Edits to a minibinder against a TetR-type regulator

The target is a transcriptional regulator from Paenibacillus yonginensis containing a Firmicutes-type TetR C-terminal domain.

Target sequence: MILKDALPQGRITGTGSLRTVVQTVFDVLARFRQYMTHPGNSRFEPLFEIAMQKQLYNLLLEWLSGETTNSPDKVETTAVVASWGIFGAAVQWSRDPLHSTSEMMVHRVSEVAAAALAPVLGE

Starting binder sequence: MDYYNMSDEELLKEMIKVLEENIEDKEDVKNLGSALLHIILAFSGDIKENLYEVYRSILKKYEGLPEEEVNKKIFEKFKEIANN

Here is the predicted structure of the unmutated complex.
């Protein structure tokens, strides 16, 4: 399931839809690990991961750019950091999913992401 | 080499290239269907819509054929899209 299609309005509009995107990232990576963790897929995996991170970055950038009068550089940097943070946490979790539940990790990651995004969302 | 700066079109081409090489090895043939779906999931906008349309169209047109054969037909169309 692609990130944009998981959203009722095709974009992030607040913390609820942010959590939905984070949950979708976790679900997609869990499914990828289930079906695509074969040694022959070692070259495919990083390409898929990069493409997914770009989707997340673009969704965040679109949201932040629509919500603020902050400088474009600040908005872009915030989207970069948040997208890699969310994605990195999801990748790491997907490699050891028995350590914490998906629900617990999505909650934690969404709270951290929301806090990181908050300074740019004012206005 | 610089995956982080690749355009979506370049990423699609590289994914297709890697997948084609794996198919020639025959180890990933039964995973071809999953790989095709993950390619669609990896993109958005016009690229995603085009890939998904082709995927659904071929699945419907060749309903009843073995899954492996249908997936090969889909992959051939994805290659045409990536190389244009």
């Amino acid at each position: 399931m692609i990130l944009k299609d998981a959203l009722p309005q095709g974009r992030i509009t607040g913390t609820g839809s942010l959590r939905t995107v984070v949950q979708t990232v976790f679900d997609v990576l869990a499914r990828f690990r289930q079906y695509m963790t074969h040694p022959g897929n070692s070259r495919f995996e990083p390409l898929f991961e990069i493409a997914m991170q770009k989707q997340l970055y673009n969704l965040l950038l679109e949201w932040l750019s629509g919500e603020t009068t902050n400088s474009p550089d600040k908005v872009e940097t915030t989207a970069v950091v948040a997208s890699w943070g969310i994605f990195g946490a999801a990748v790491q979790w997907s490699r050891d999913p028995l350590h914490s539940t998906s629900e617990m990790m999505v909650h934690r990651v969404s709270e951290v992401a929301a806090a990181a995004l908050a300074p740019v969302l004012g206005e | 080499m610089d995956y982080y700066n690749m355009s979506d079109e370049e990423l699609l081409k590289e994914m297709i290239k890697v997948l084609e090489e794996n198919i020639e090895d025959k180890e990933d043939v039964k995973n071809l269907g999953s790989a095709l779906l993950h390619i669609i999931l990896a993109f958005s906008g016009d690229i995603k819509e085009n890939l998904y349309e082709v995927y659904r169209s071929i699945l419907k047109k060749y309903e009843g054929l073995p899954e492996e054969e249908v997936n090969k037909k889909i992959f051939e169309k994805f290659k045409e899209i990536a190389n244009n």

All structures and binding effects here are inferred by computation, not observed.

1. Binder Ala42, in helix 2, touches target Phe48 and hydrogen-bonds through backbone to Gln55. Does Ala42Tyr improve or worsen predicted binding? Result: It worsens it greatly, so the starting design remains the reference. The mutant cannot be placed reliably on the target, probably because a large ring does not fit here.

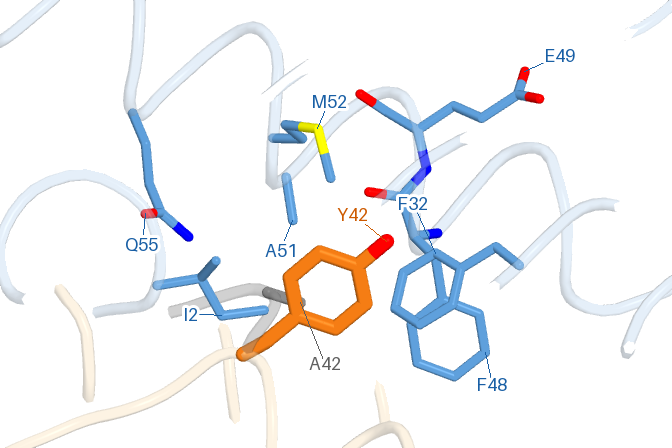
Ala42Tyr near target Phe48 and Gln55, with the old side chain gray, the new one orange and target residues blue. Throughout, dashed lines are the polar contacts of just the one model drawn; some don't hold up in repeat predictions, and the text doesn't count them.

2. Binder Met15, in helix 1, rests against target Phe44, Leu47 and Phe48. Could Met15Leu give a tighter hold? Result: No, the predicted hold is looser, and the binding geometry becomes uncertain. Branched leucine may follow this hydrophobic surface less well than flexible methionine.

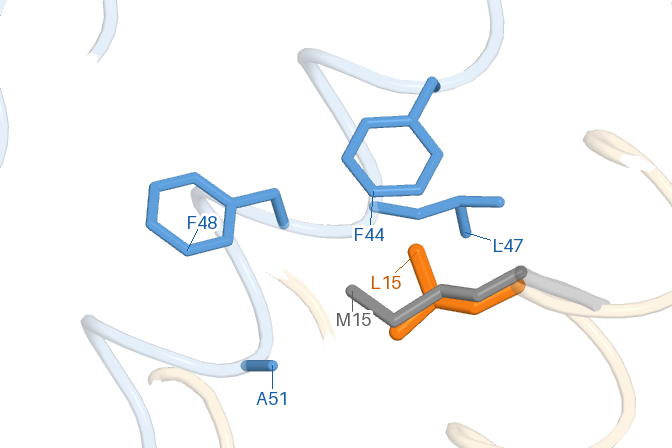
Met15Leu beside target Phe44, Leu47, Phe48 and Ala51.

3. Binder Phe43, in a loop, only grazes target Gln55. Would Phe43Ile likely compromise the hold? Result: Yes, the modelled hold weakens. Isoleucine makes no lasting target contact. Binder Leu41 gains target Phe48, but contacts with Ile50 and Ala51 go, as does binder Asp8's salt bridge to target Lys54. The ring may help position other binder residues.

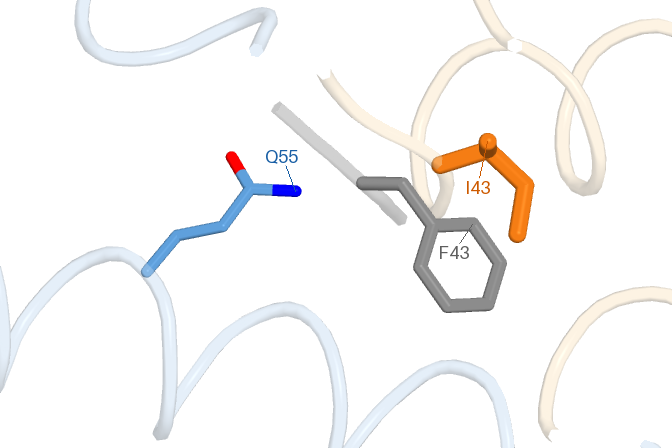
Phe43Ile near target Gln55.

4. Binder His38, in helix 2, sits against target Phe32, Phe44 and Phe48. Does His38Phe improve complementarity? Result: Yes, predicted binding improves, and this mutant becomes the reference. Phenylalanine keeps all three partners and adds target Arg31 and Met36. A nonpolar ring probably suits this aromatic cluster better than polar histidine.

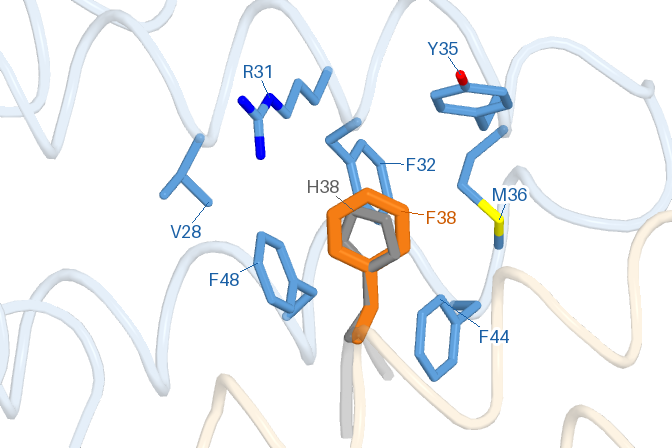
His38Phe among target Arg31, Phe32, Met36, Phe44 and Phe48.

5. Binder Leu11, in helix 1, touches target Ala51. True or false: with Leu11Phe, the binder is predicted to bind less well than the reference. Result: True, and by a wide margin. The ring adds target Leu47 and Ile50, but the Asp8 salt bridge is lost, along with binder Leu19's contact with target Phe44 and binder Phe38's with Arg31. The bulk may shift the helix.

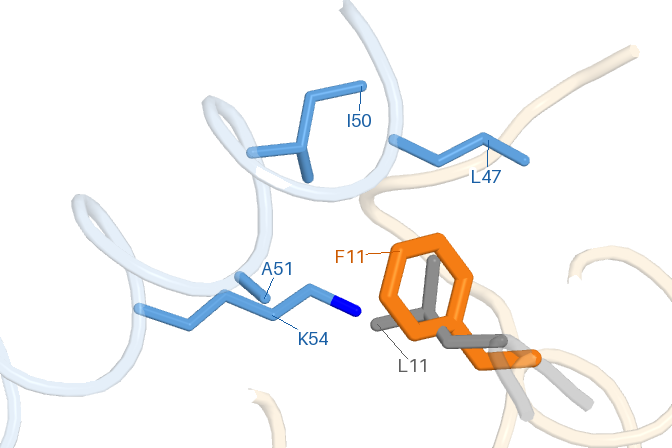
Leu11Phe beside target Leu47, Ile50, Ala51 and Lys54.

6. Binder Phe43 lightly brushes target Met1 and Gln55 in the reference. What happens to binding with Phe43Tyr? Result: Predicted binding deteriorates sharply, and no dependable arrangement of the complex emerges. The loop's surroundings may be unable to accommodate even an added hydroxyl.

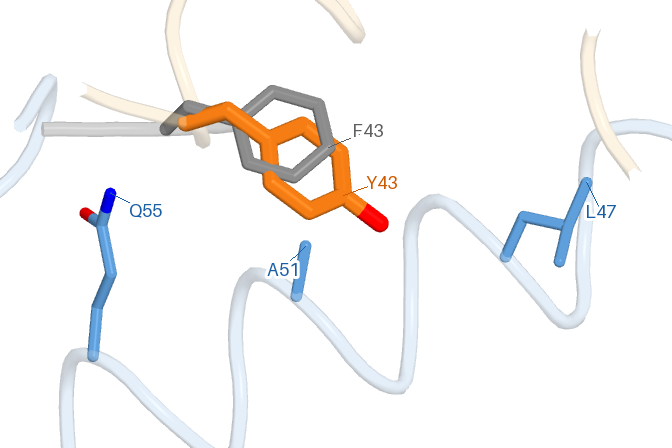
Phe43Tyr near target Leu47, Ala51 and Gln55.

7. Binder Leu37, in helix 2, has no consistent target contact. Does Leu37Phe improve or worsen predicted binding? Result: It improves it, and the edit joins His38Phe in the reference. The new ring reaches target Arg31, plausibly because an aromatic face pairs well with arginine's long side chain and positive charge.

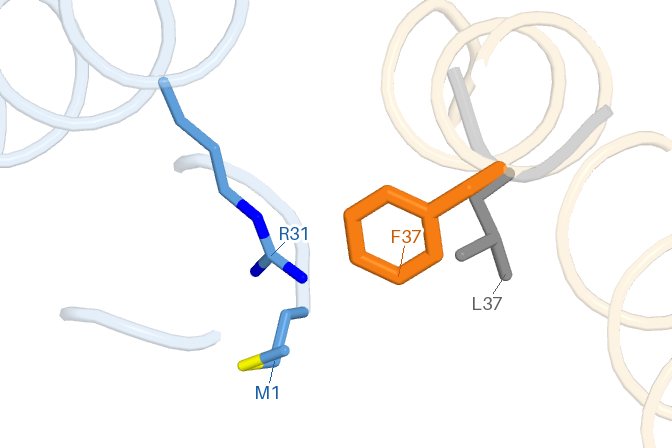
Leu37Phe near target Met1 and Arg31.

8. Binder Tyr4, in the N-terminal loop, leans on target Trp84. Could Tyr4Phe give a tighter hold? Result: No, the computed hold is looser. Phenylalanine keeps Trp84 and adds Ile50, so the contacts do not explain the decline.

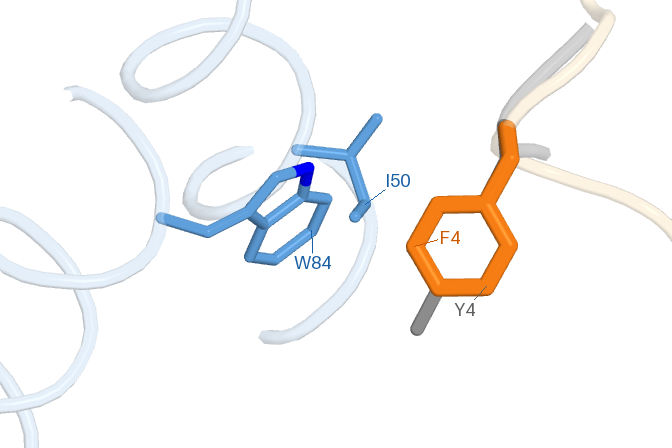
Tyr4Phe beside target Ile50 and Trp84.

9. Binder Asn31, in helix 2, touches target His38. Would Asn31Ile likely compromise the hold? Result: Yes, the predicted loss is large. Isoleucine touches the same histidine, so the contacts offer no clear cause. This spot may prefer a polar side chain.

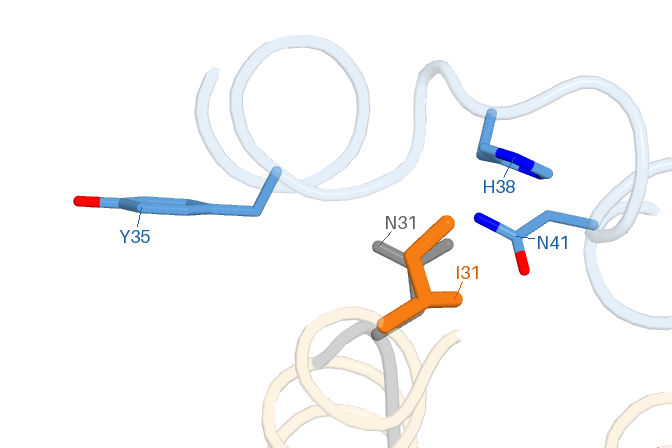
Asn31Ile near target Tyr35, His38 and Asn41.

10. Binder Leu41, in helix 2, makes a backbone hydrogen bond with target Gln55. Does Leu41Phe improve complementarity? Result: No, modelled binding worsens. The bond survives, the ring meets target Ile2 and binder Asn22 settles against target Gly40, but binder Phe38 loses Arg31. The larger side chain may disturb its neighbor one helical turn away.

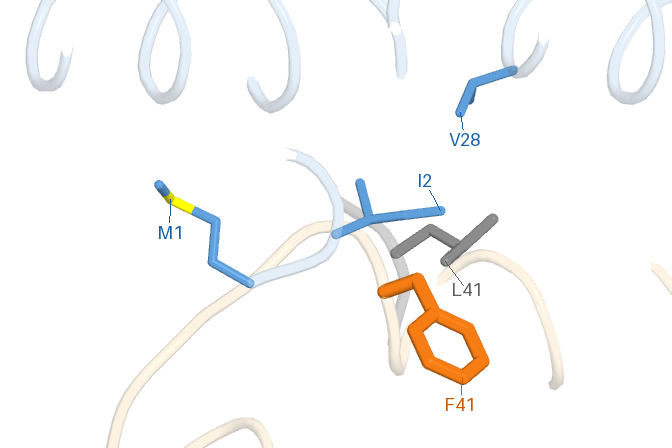
Leu41Phe near target Met1, Ile2 and Val28.

11. Binder Tyr4 rests on target Trp84. True or false: with Tyr4Glu, the binder is expected to bind less well than the reference. Result: True, far less well. Glutamate finds no stable target partner, probably because a charged side chain cannot replace a ring against tryptophan.

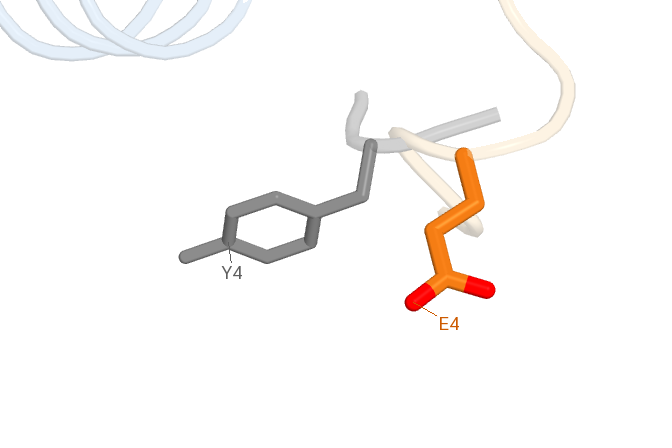
Tyr4Glu, with the old binder laid onto the new pose and no target residue close enough to draw.

12. Binder Phe38 contacts target Arg31, Phe32, Met36, Phe44 and Phe48. What happens to binding with Phe38Val? Result: Predicted binding deteriorates severely. Valine keeps the three phenylalanines and adds Tyr35, but loses Arg31 and Met36. Despite new packing by binder Met15 and Phe37, hydrogen bonds to target Gly40 and Gln55 disappear. Valine is probably too small to fill the site.

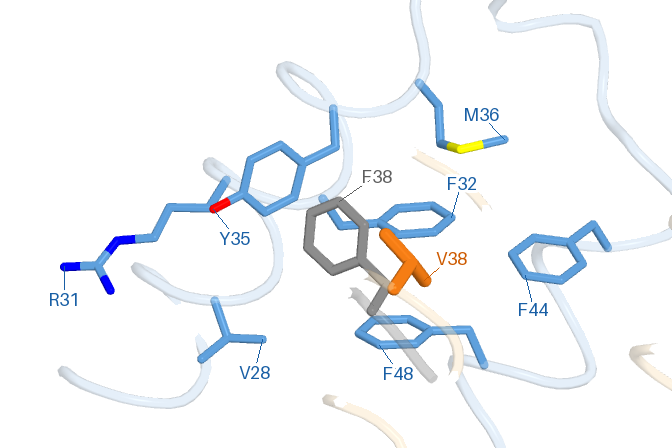
Phe38Val among target Arg31, Phe32, Tyr35, Met36, Phe44 and Phe48.

13. Binder Leu11 now lies against target Ile50 and Ala51. Does Leu11Met improve or worsen predicted binding? Result: It worsens it greatly. Methionine trades Ala51 for Leu47, and binder Asp28 gains a hydrogen bond to target His38. The Asp8 salt bridge breaks, as with Leu11Phe, suggesting that leucine's shape helps keep helix 1 seated.

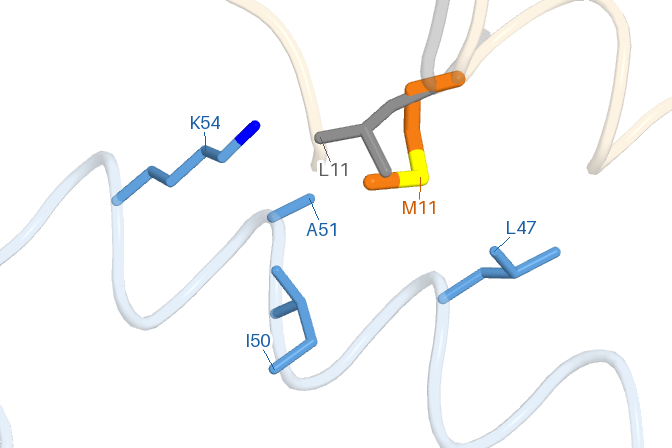
Leu11Met beside target Leu47, Ile50, Ala51 and Lys54.

14. Binder Phe43 now skims target Ile2, Ala51 and Gln55. Could Phe43Leu give a tighter hold? Result: No, the predicted hold is much looser. Leucine only brushes target Met1 and Gln55. Helix 1 rearranges its contacts, gaining Phe48 but losing Ala51 and the Asp8 salt bridge. Hydrophobicity alone seems insufficient here.

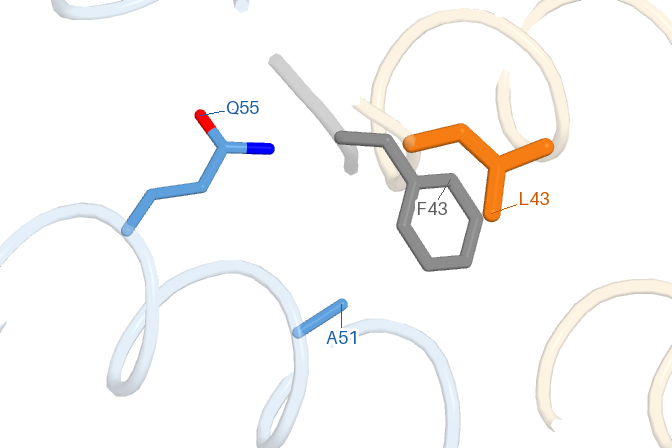
Phe43Leu near target Ala51 and Gln55.

15. Binder Phe43 retains its faint contacts with target Ile2, Ala51 and Gln55. Would Phe43Glu likely compromise the hold? Result: Yes, the modelled hold weakens drastically. Glutamate grazes target Met1 and Gln55. Binder Leu11 and Met15 gain contacts, but the Asp8 salt bridge goes, and binder Leu19 and Asn31 lose target Phe44 and His38, respectively. Taken together, the replacements suggest that phenylalanine's particular shape supports the interface indirectly.

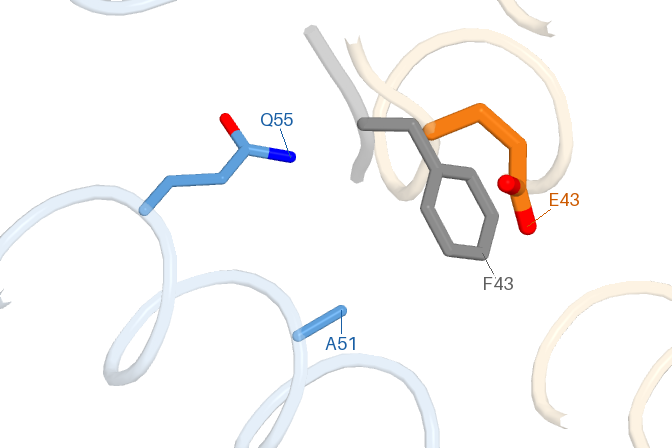
Phe43Glu near target Ala51 and Gln55.

16. Binder Ser44, in the loop after helix 2, touches target Gln55. Does Ser44Leu improve complementarity? Result: No, predicted binding is far worse. Leucine has no persistent target contact, and although binder Met15 gains target Phe48, binder Phe38 loses target Phe44. A small polar residue probably suits this loop better.

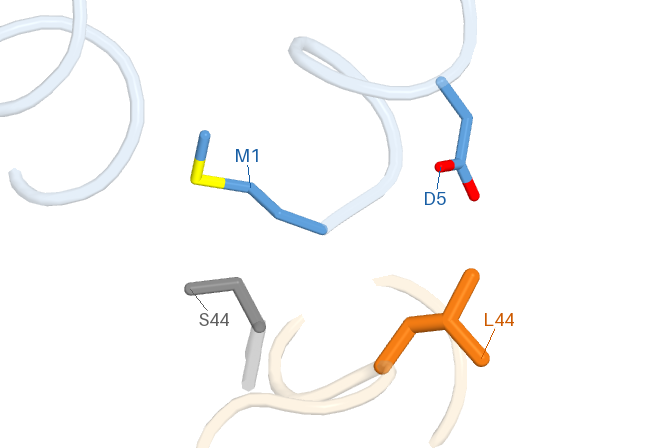
Ser44Leu near target Met1 and Asp5, with the old binder laid onto the new pose.

The best design carries His38Phe and Leu37Phe. It is predicted to bind far better than the starting design, with a confidently modelled interface.

Final binder sequence: MDYYNMSDEELLKEMIKVLEENIEDKEDVKNLGSALFFIILAFSGDIKENLYEVYRSILKKYEGLPEEEVNKKIFEKFKEIANN

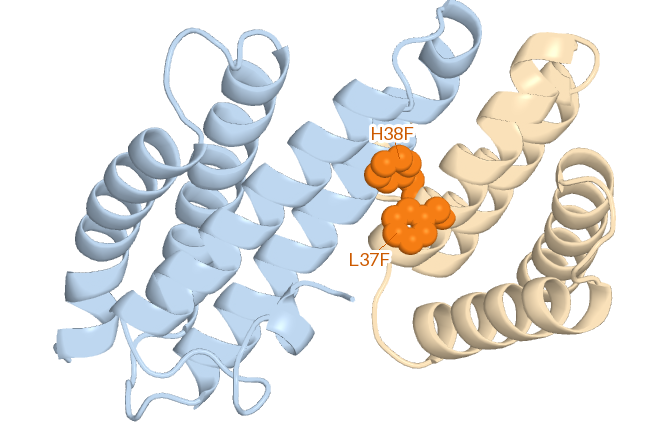
The final complex, with the target pale blue, the binder pale orange and the changed side chains as orange spheres.

The predictions favor a nonpolar aromatic ring at binder position 38, among target Phe32, Met36, Phe44 and Phe48, and another at 37 against target Arg31. Binder Leu11, Met15, Val18, Leu19 and Ile39 supply aliphatic packing across target Phe44, Leu47, Ile50 and Ala51, with leucine preferred at 11 and methionine at 15. Around them, binder Asp8 and Glu21 pair with target Lys54 and Arg43, while binder Leu41 and Ala42 hydrogen-bond through backbone to target Gln55.

The predictions also favor keeping binder Tyr4 against target Trp84, polar Asn31 and Ser44, and Phe43, however little it touches the target. They argue against extra bulk at binder positions 11, 41, 42 and 44, a small side chain at 38, and negative charge at 4 or 43. An added contact is no guarantee of better predicted binding, especially when it displaces others.